# Antibody Fv replacements against mRpL10

The target is Drosophila melanogaster large ribosomal subunit protein uL10m (mRpL10).

Target sequence: RGKINIQRPKAPHYERARVVAVTQPKYPELPKAKSCFKTRAERTQQQQENPYNEIIAREVRNWLDHSRLVAFFHLSSITADDIFRVRVQLHKQNLHLKSYGSKIIEQAVKNTRYEAIVPLFHSNHCIVFSPDPEKTAALLRIVRRVPQMVLLGGIVEETMLSRNQLVAYAQMPGLHAVQAQLVQTLSQAPGHLIQQLQAHQNSFVQVLDVHAKNQMNEETPKST

Starting Fv, with heavy (HC) and light (LC) chains each numbered sequentially: VH: QVELVQSGAEVKKPGESLKISCKGSGYSFTDYWIGWVRQAPGKGLEWMGQIYPGDSDTRYSPSFQGQVTISADKSISTAYLQWSSLKASDTAMYYCATSFLYWGEFDYWGQGTLVTVSS VL: DIALTQPASVSGSPGQSITISCTGTSSDVGGYNYVSWYQQHPGKAPKLMIYDVSNRPSGVSNRFSGSKSGNTASLTISGLQAEDEADYYCSSYTSYSDPYVFGGGTKLTVL

The predicted pose of the binder on its target:
């Protein structure tokens, strides 16, 4: 397993190379071994089929398969602190903000009906996934204060929607308003019951996972 | 219908503890921030802080950090504002409020709880 | 309430338009579109009238409008009515930070 480069890799190296060039007397060549090794190593690792790319592509496929709401955004320049706070706010509504490289998206949707989304990822972008299409209105309300996230379109219940269609979907008072009202009415009387049922489900899954793992002490990790 | 019902008025002496409540109904209590706003007699509104009951994420105004405790019991859809030792300057009306706009714009308010602290 | 400045009082006659100002800084009112306005009648809880500078919540009369210029936000009430007599507070939220600030409030008197 090679070095993992999760950040823009060359800023410190570039800045240092500039300083060295100014202070070196005659031929301001960077030490060829240092510069070449770093650049060559990074290129080689990126050009090899990195096993992480397939793992990440499977993650994207899992999100697409298990999300009844998927929204695509163009992402302008935004600070890491600001995007983190947006991610936290979205996560509270079961909206999962993710970013993936365009090649990983292309790999994830290859041979699926979602291949048409690939052009959306030619620019800087992010994706919001959720199992609950009722959260479309919440998503749009939260991002209204985030001008750096520009809605491109989405997928609702396996149907691709344009930006305008998704906005219209979020504003529909019909079925979604009735479903939300019904959920709110049920939650009013036994709100903690709904939480207990969800916690029970999670706890039950965790118990089964631990139990299976304990009985398979030396086997490959169980699928979850 | 969305409703925030606060506990009744309190008359206390300096140094006593107090916990007032705000019960939410008609909506999913755990999905929205609920905040506390103070209004001293004849004075303006002051944001004290807020809590997200779903995960207990709690935020305080710098002016009230360490002065009060904000908490919630999601099993009974109730948020709390709590003092360990009241001061006469804590005499005020206290409102709870929630935001369906997700960023602290308070569009639903409780009726208020008047707290009087005097000797 | 120290960051947002409102006039202490404003008055107008029925049918007039009046404007209440809320002056902040380039770090809040001037830099962001997160200004809200609240109406409070005596003995009652505040009511949200305007959010995001100019948006009205459902159920708020279109006589209420909001705007911003530079570091000053404005609430305008047209067709003034006796029921509009109340205290009005602006508020601002800086970027994505948690501090939420109210102005000092403006008492509107309908003559």
């Amino acid at each position: 397993r090679g070095k993992i480069n999760i950040q823009r890799p060359k800023a410190p190296h570039y800045e240092r190379a500039r300083v060295v060039a100014v202070t070196q007397p005659k031929y301001p060549e960077l030490p060829k071994a240092k510069s070449c090794f770093k650049t060559r190593a990074e290129r080689t690792q990126q050009q090899q089929e990195n096993p992480y790319n397939e793992i990440i592509a499977r993650e994207v496929r899992n999100w697409l398969d298990h999300s009844r709401l998927v929204a695509f955004f163009h992402l302008s320049s935004i600070t890491a602190d600001d995007i983190f706070r947006v991610r936290v706010q979205l996560h509270k509504q079961n909206l999962h903000l993710k970013s993936y490289g365009s090649k990983i998206i292309e790999q994830a949707v290859k041979n699926t009906r979602y291949e048409a989304i690939v052009p959306l990822f030619h620019s800087n972008h992010c994706i919001v996934f959720s199992p609950d299409p009722e959260k479309t209105a919440a998503l749009l309300r939260i991002v209204r204060r985030v001008p750096q996230m520009v809605l491109l379109g989405g997928i609702v219940e396996e149907t691709m929607l344009s930006r305008n269609q998704l906005v219209a979907y979020a504003q529909m008072p019909g079925l979604h308003a009735v479903q939300a009202q019904l959920v709110q009415t049920l939650s009013q009387a036994p709100g903690h019951l709904i939480q207990q049922l969800q916690a029970h489900q999670n706890s039950f899954v965790q118990v089964l996972d631990v139990h299976a793992k304990n009985q398979m002490n030396e086997e490959t990790p169980k699928s979850t | 219908q969305v409703e925030l019902v606060q506990s009744g008025a309190e008359v206390k002496k300096p140094g006593e503890s107090l916990k007032i409540s705000c019960k939410g109904s008609g909506y999913s209590f755990t999905d929205y921030w609920i905040g506390w706003v103070r209004q001293a007699p004849g004075k303006g509104l002051e944001w004290m802080g807020q809590i997200y009951p779903g995960d207990s994420d709690t935020r305080y105004s710098p002016s009230f950090q360490g002065q009060v405790t904000i908490s919630a019991d999601k099993s009974i859809s109730t948020a709390y504002l709590q003092w360990s030792s009241l001061k006469a300057s804590d005499t005020a009306m206290y409102y709870c409020a929630t935001s369906f706009l997700y960023w602290g714009e308070f569009d639903y308010w409780g009726q208020g709880t008047l707290v009087t602290v005097s000797s | 309430d120290i960051a947002l400045t409102q006039p202490a009082s404003v008055s107008g006659s029925p049918g007039q338009s009046i404007t209440i100002s809320c002056t902040g800084t380039s770090s809040d009112v001037g830099g962001y579109n997160y200004v809200s306005w609240y109406q409070q009648h005596p003995g009652k809880a505040p009511k949200l009238m305007i959010y995001d500078v100019s948006n009205r919540p459902s159920g708020v009369s279109n006589r209420f409008s909001g705007s911003k210029s530079g570091n000053t936000a404005s609430l305008t009430i047209s067709g003034l009515q006796a029921e509009d007599e109340a205290d009005y507070y602006c508020s601002s939220y800086t970027s994505y930070s948690d501090p939420y600030v109210f102005g000092g409030g403006t008492k509107l008197t309908v003559l």

All structures and effects on binding are computed rather than measured.

## HC E105→D and LC Y100→F

If you make HC E105→D and LC Y100→F in the starting binder, predicted binding drops sharply. HC E105 forms salt bridges with target R144 and R145, while LC Y100 has no stable contact. Aspartate keeps the charge with less reach, but the candidate cannot be placed reliably, leaving the cause open.

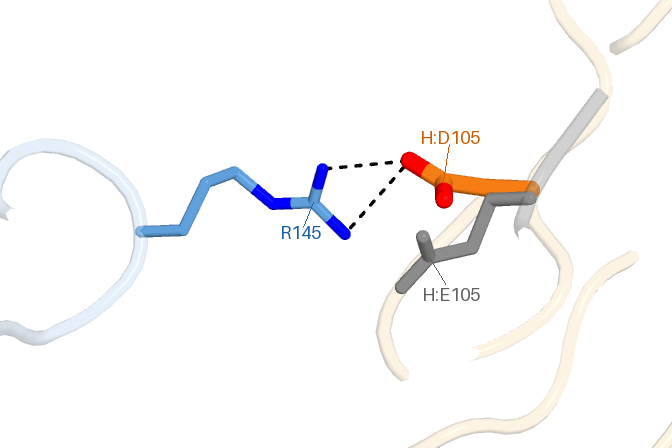
HC E105→D near target R145, with the old side chain gray, the new one orange and the target blue. Each close-up shows one of several predicted models, with close polar atoms joined by dashes; the text counts only contacts that most of the models share.

## HC T98→R and F100→L

Together, HC T98→R and F100→L weaken predicted binding. Neither residue at HC 98 engages the target. HC L100 packs against target A138 and R141, replacing a backbone hydrogen bond to R141. The binder shifts and loses hydrogen bonds to target Q89 and R144, which may outweigh the new packing.

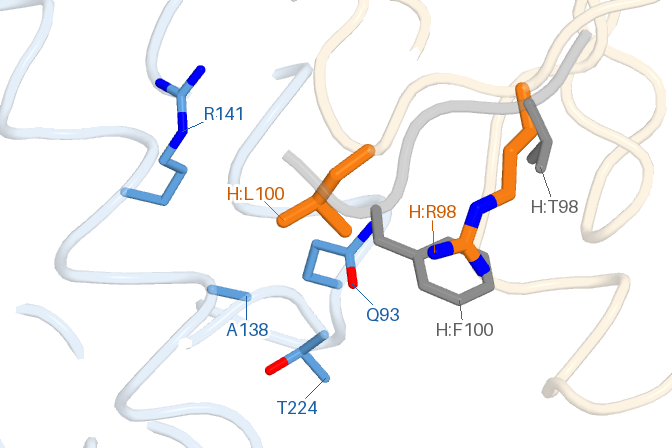
HC F100→L and T98→R with target Q93, A138, R141 and T224.

## LC Y96→W and Y100→F

In the prediction, LC Y96→W with Y100→F appears highly detrimental to binding. LC Y96 lies against target D82, R85, V86 and V146 and hydrogen-bonds to the R145 backbone. Tryptophan is bulkier and lacks the hydroxyl, but no dependable pose emerges to show which replacement matters.

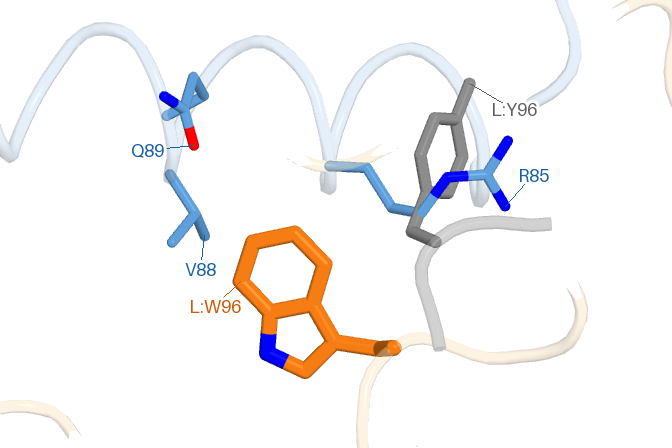
LC Y96→W with target R85, V88 and Q89.

## HC W103→Q and LC Y93→Q

Carrying HC W103→Q and LC Y93→Q, the binder is predicted to be weaker than the running best. HC W103 packs against target Q89, I142 and R145, whereas glutamine only grazes Q89 and R145. LC 93 loses its marginal contact with target R145, and the binder moves. Losing the broad indole surface plausibly contributes.

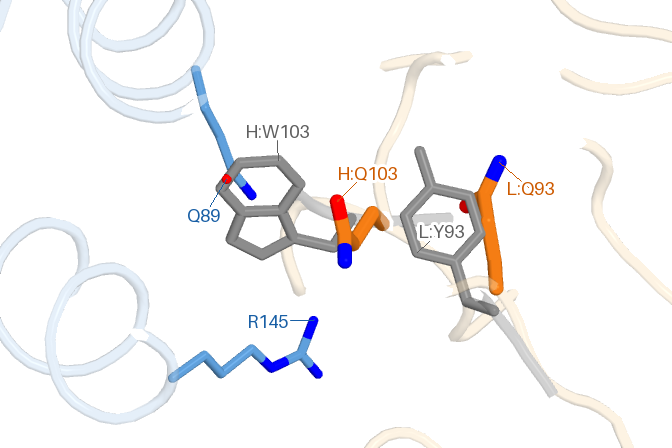
HC W103→Q and LC Y93→Q with target Q89 and R145.

## HC Q50→I and E105→D, LC V29→I and Y96→W

With these four replacements in place, the binder outperforms the running best in predicted binding, and all are carried forward. LC W96 rests on target F84, R85 and V88, a patch suited to a large ring. HC D105 pairs with target R145 but no longer R144. HC 50 and LC 29 make no stable contact before or after.

The binder repositions: HC F100 moves its backbone hydrogen bond from target R141 to Q89, and HC Y32 engages R141. HC E105→D and LC Y96→W each featured in a much poorer candidate, so the accompanying replacements seem to matter.

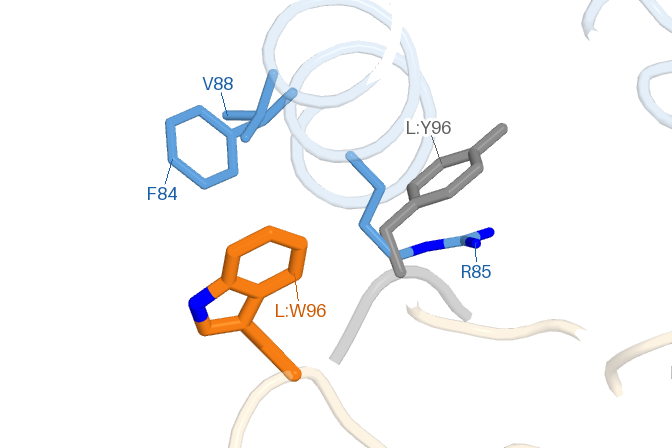
LC Y96→W with target F84, R85 and V88.

## HC Y102→S and LC D52→K

If you make HC Y102→S and LC D52→K, modelled binding falls steeply. In the running best, the HC Y102 backbone hydrogen-bonds to target Q89, and LC D52 pairs with target R145. Lysine could repel that arginine, although the candidate has no trustworthy pose to confirm this.

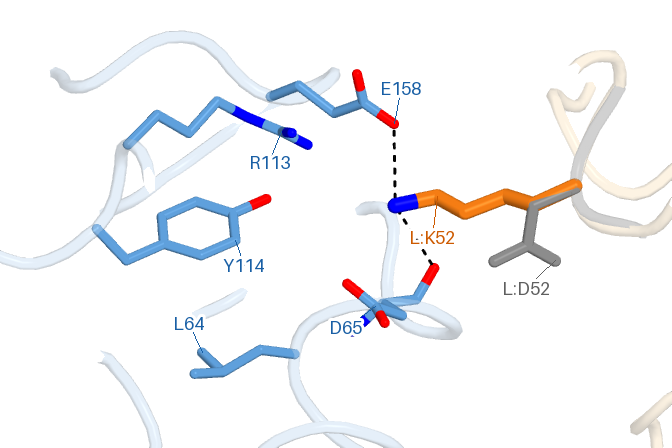
LC D52→K with target L64, D65, R113, Y114 and E158.

## HC F100→T and LC Y93→D

HC F100→T with LC Y93→D greatly weakens predicted binding. In the running best, HC F100 covers target A138, R141 and I142, and LC Y93 leans on target R85. Small polar side chains probably cannot supply this aromatic packing, but the new arrangement is too uncertain to interpret.

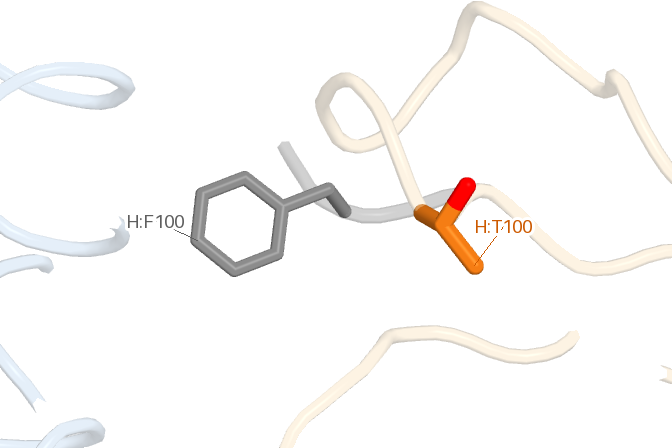
Close-up of HC F100→T.

## HC S56→A and T98→R, LC S36→H and Y100→F

This combination appears beneficial to computed binding and gives the new running best. Only LC H36 reaches the target, brushing R145. Elsewhere, HC W103 gains packing against target I142 and V146 and a hydrogen bond to the R145 backbone, while HC F100 leaves target A138. The benefit may be indirect, through better seating of HC W103, and cannot be assigned to one replacement.

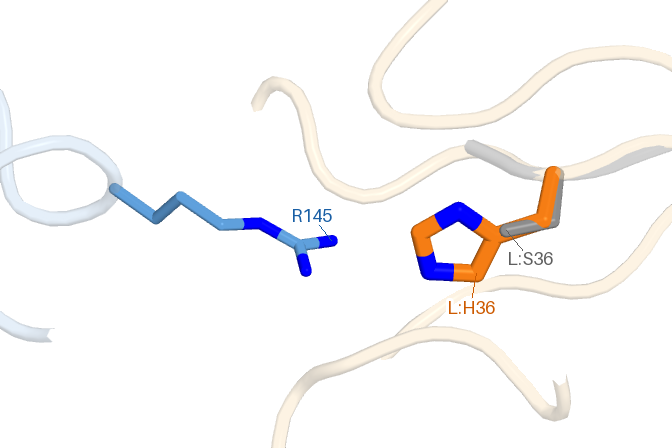
LC S36→H with target R145.

## HC A56→S and D105→E

Carrying HC A56→S and D105→E, the candidate is expected to bind much like the running best, which is retained. HC 56 remains without stable contact. The longer HC E105 keeps the salt bridge to target R145 and adds one to K222, with no evident net benefit.

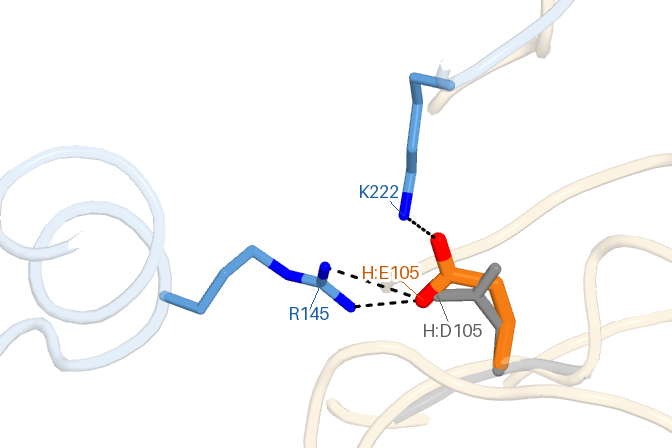
HC D105→E with target R145 and K222.

## HC A56→S, LC G31→K and T94→A

With these three replacements in place, the binder slightly outperforms the running best in the prediction and succeeds it. LC K31 forms a salt bridge with target D82, which glycine cannot offer. HC 56 and LC 94 have no stable contacts in either form, so the charge pair is the likeliest contributor, though it is not tested alone.

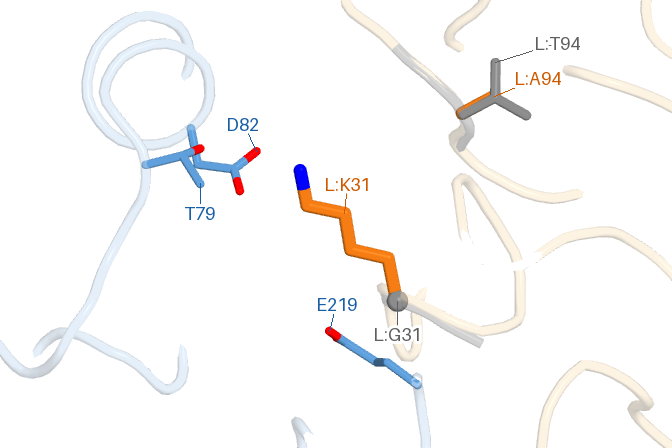
LC G31→K and T94→A with target T79, D82 and E219.

## HC D31→Y and L101→E

If you make HC D31→Y and L101→E, predicted binding goes down. HC 31 trades its hydrogen bond to target Q93 for packing there and a hydrogen bond to K135. HC E101 gains a salt bridge with target R145 but gives up leucine's contact with I142, and HC W103 loses its hold on target V146 and the R145 backbone. The added charge may compensate poorly for lost nonpolar packing.

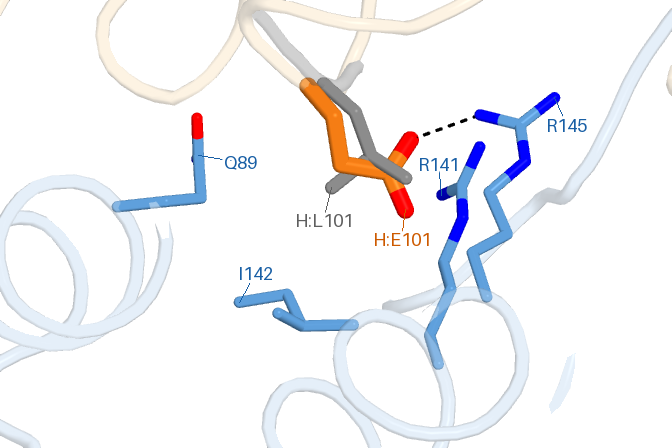
HC L101→E with target Q89, R141, I142 and R145.

## HC D105→E and Y108→V

HC D105→E with Y108→V has essentially no effect on predicted binding, and neither is kept. Both acids pair with target R145, and neither residue at HC 108 contacts the target steadily. In this background, side-chain length at HC 105 seems to matter little.

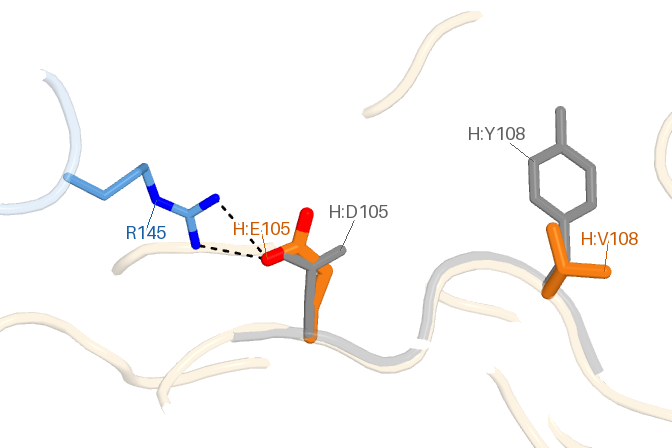
HC D105→E and Y108→V with target R145.

## LC K31→G, S91→A and A94→T

These replacements appear strongly detrimental to modelled binding. LC G31 forfeits the salt bridge to target D82, while LC 91 and 94 lack stable contacts throughout. That bridge arrived with only a slight gain, so the contacts do not explain so large a fall. LC S91→A may disturb the loop's support, but it is not isolated.

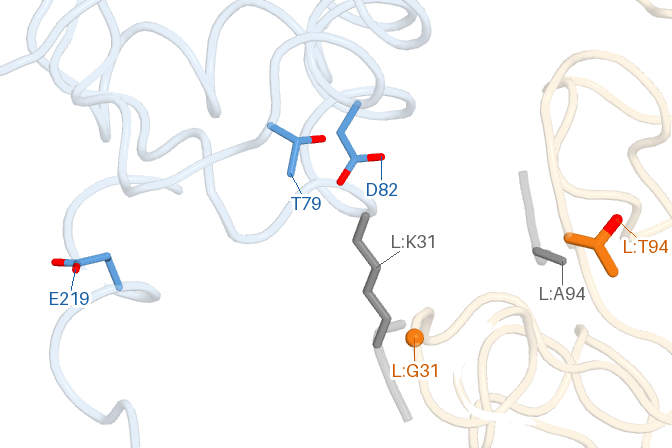
LC K31→G and A94→T with target T79, D82 and E219.

## HC W33→Y and Y52→Q, LC Y93→F

Carrying these three replacements, the binder is predicted to be far weaker than the running best. HC Y33 preserves the contacts with target Q89 and K92, and LC F93 still meets target R85. HC Q52, however, loses tyrosine's packing against target K92 and its hydrogen bond to Q93. The pose changes, and HC F100 separates from target Q89 and I142. HC Y52→Q is the leading suspect, though the others may contribute.

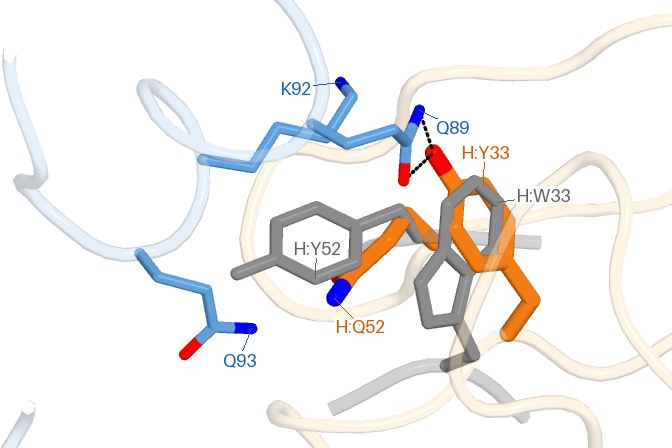
HC W33→Y and Y52→Q with target Q89, K92 and Q93.

## Final design and target preferences

The best design carries HC Q50→I, T98→R and E105→D with LC V29→I, G31→K, S36→H, T94→A, Y96→W and Y100→F. It is predicted to bind far better than the start, through a confidently modelled interface.

Final sequence: VH: QVELVQSGAEVKKPGESLKISCKGSGYSFTDYWIGWVRQAPGKGLEWMGIIYPGDSDTRYSPSFQGQVTISADKSISTAYLQWSSLKASDTAMYYCARSFLYWGDFDYWGQGTLVTVSS VL: DIALTQPASVSGSPGQSITISCTGTSSDIGKYNYVHWYQQHPGKAPKLMIYDVSNRPSGVSNRFSGSKSGNTASLTISGLQAEDEADYYCSSYASWSDPFVFGGGTKLTVL

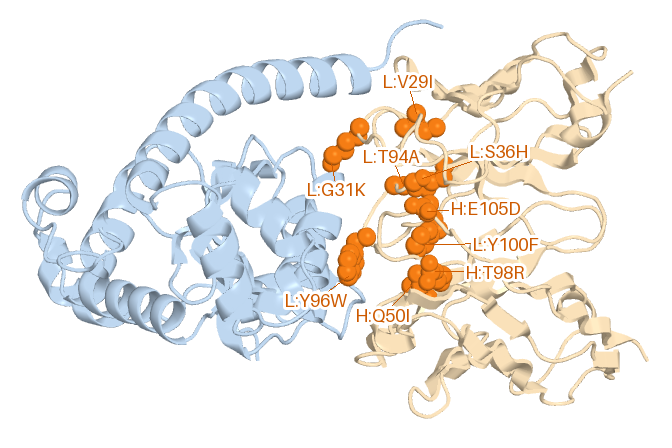
The final complex, with the target pale blue, the binder pale orange and side chains that differ from the start as orange spheres.

The predictions favor large nonpolar side chains at HC 100, 101 and 103 around target I142, and aromatic rings at LC 93 and 96 against target R85. They also favor HC W33 and Y52, which pack against target K92 and hydrogen-bond to Q89 and Q93, respectively. Complementary charges surround this core: HC D55 and D57 meet target K92, LC D52 and either acid at HC 105 meet target R145, and LC K31 meets target D82.

Combinations that exchange interface aromatics for smaller polar residues, put a charge at HC 101 or reverse the charge at LC 52 are disfavored. An extra salt bridge does not guarantee better predicted binding, and positions without target contacts should not be assumed neutral.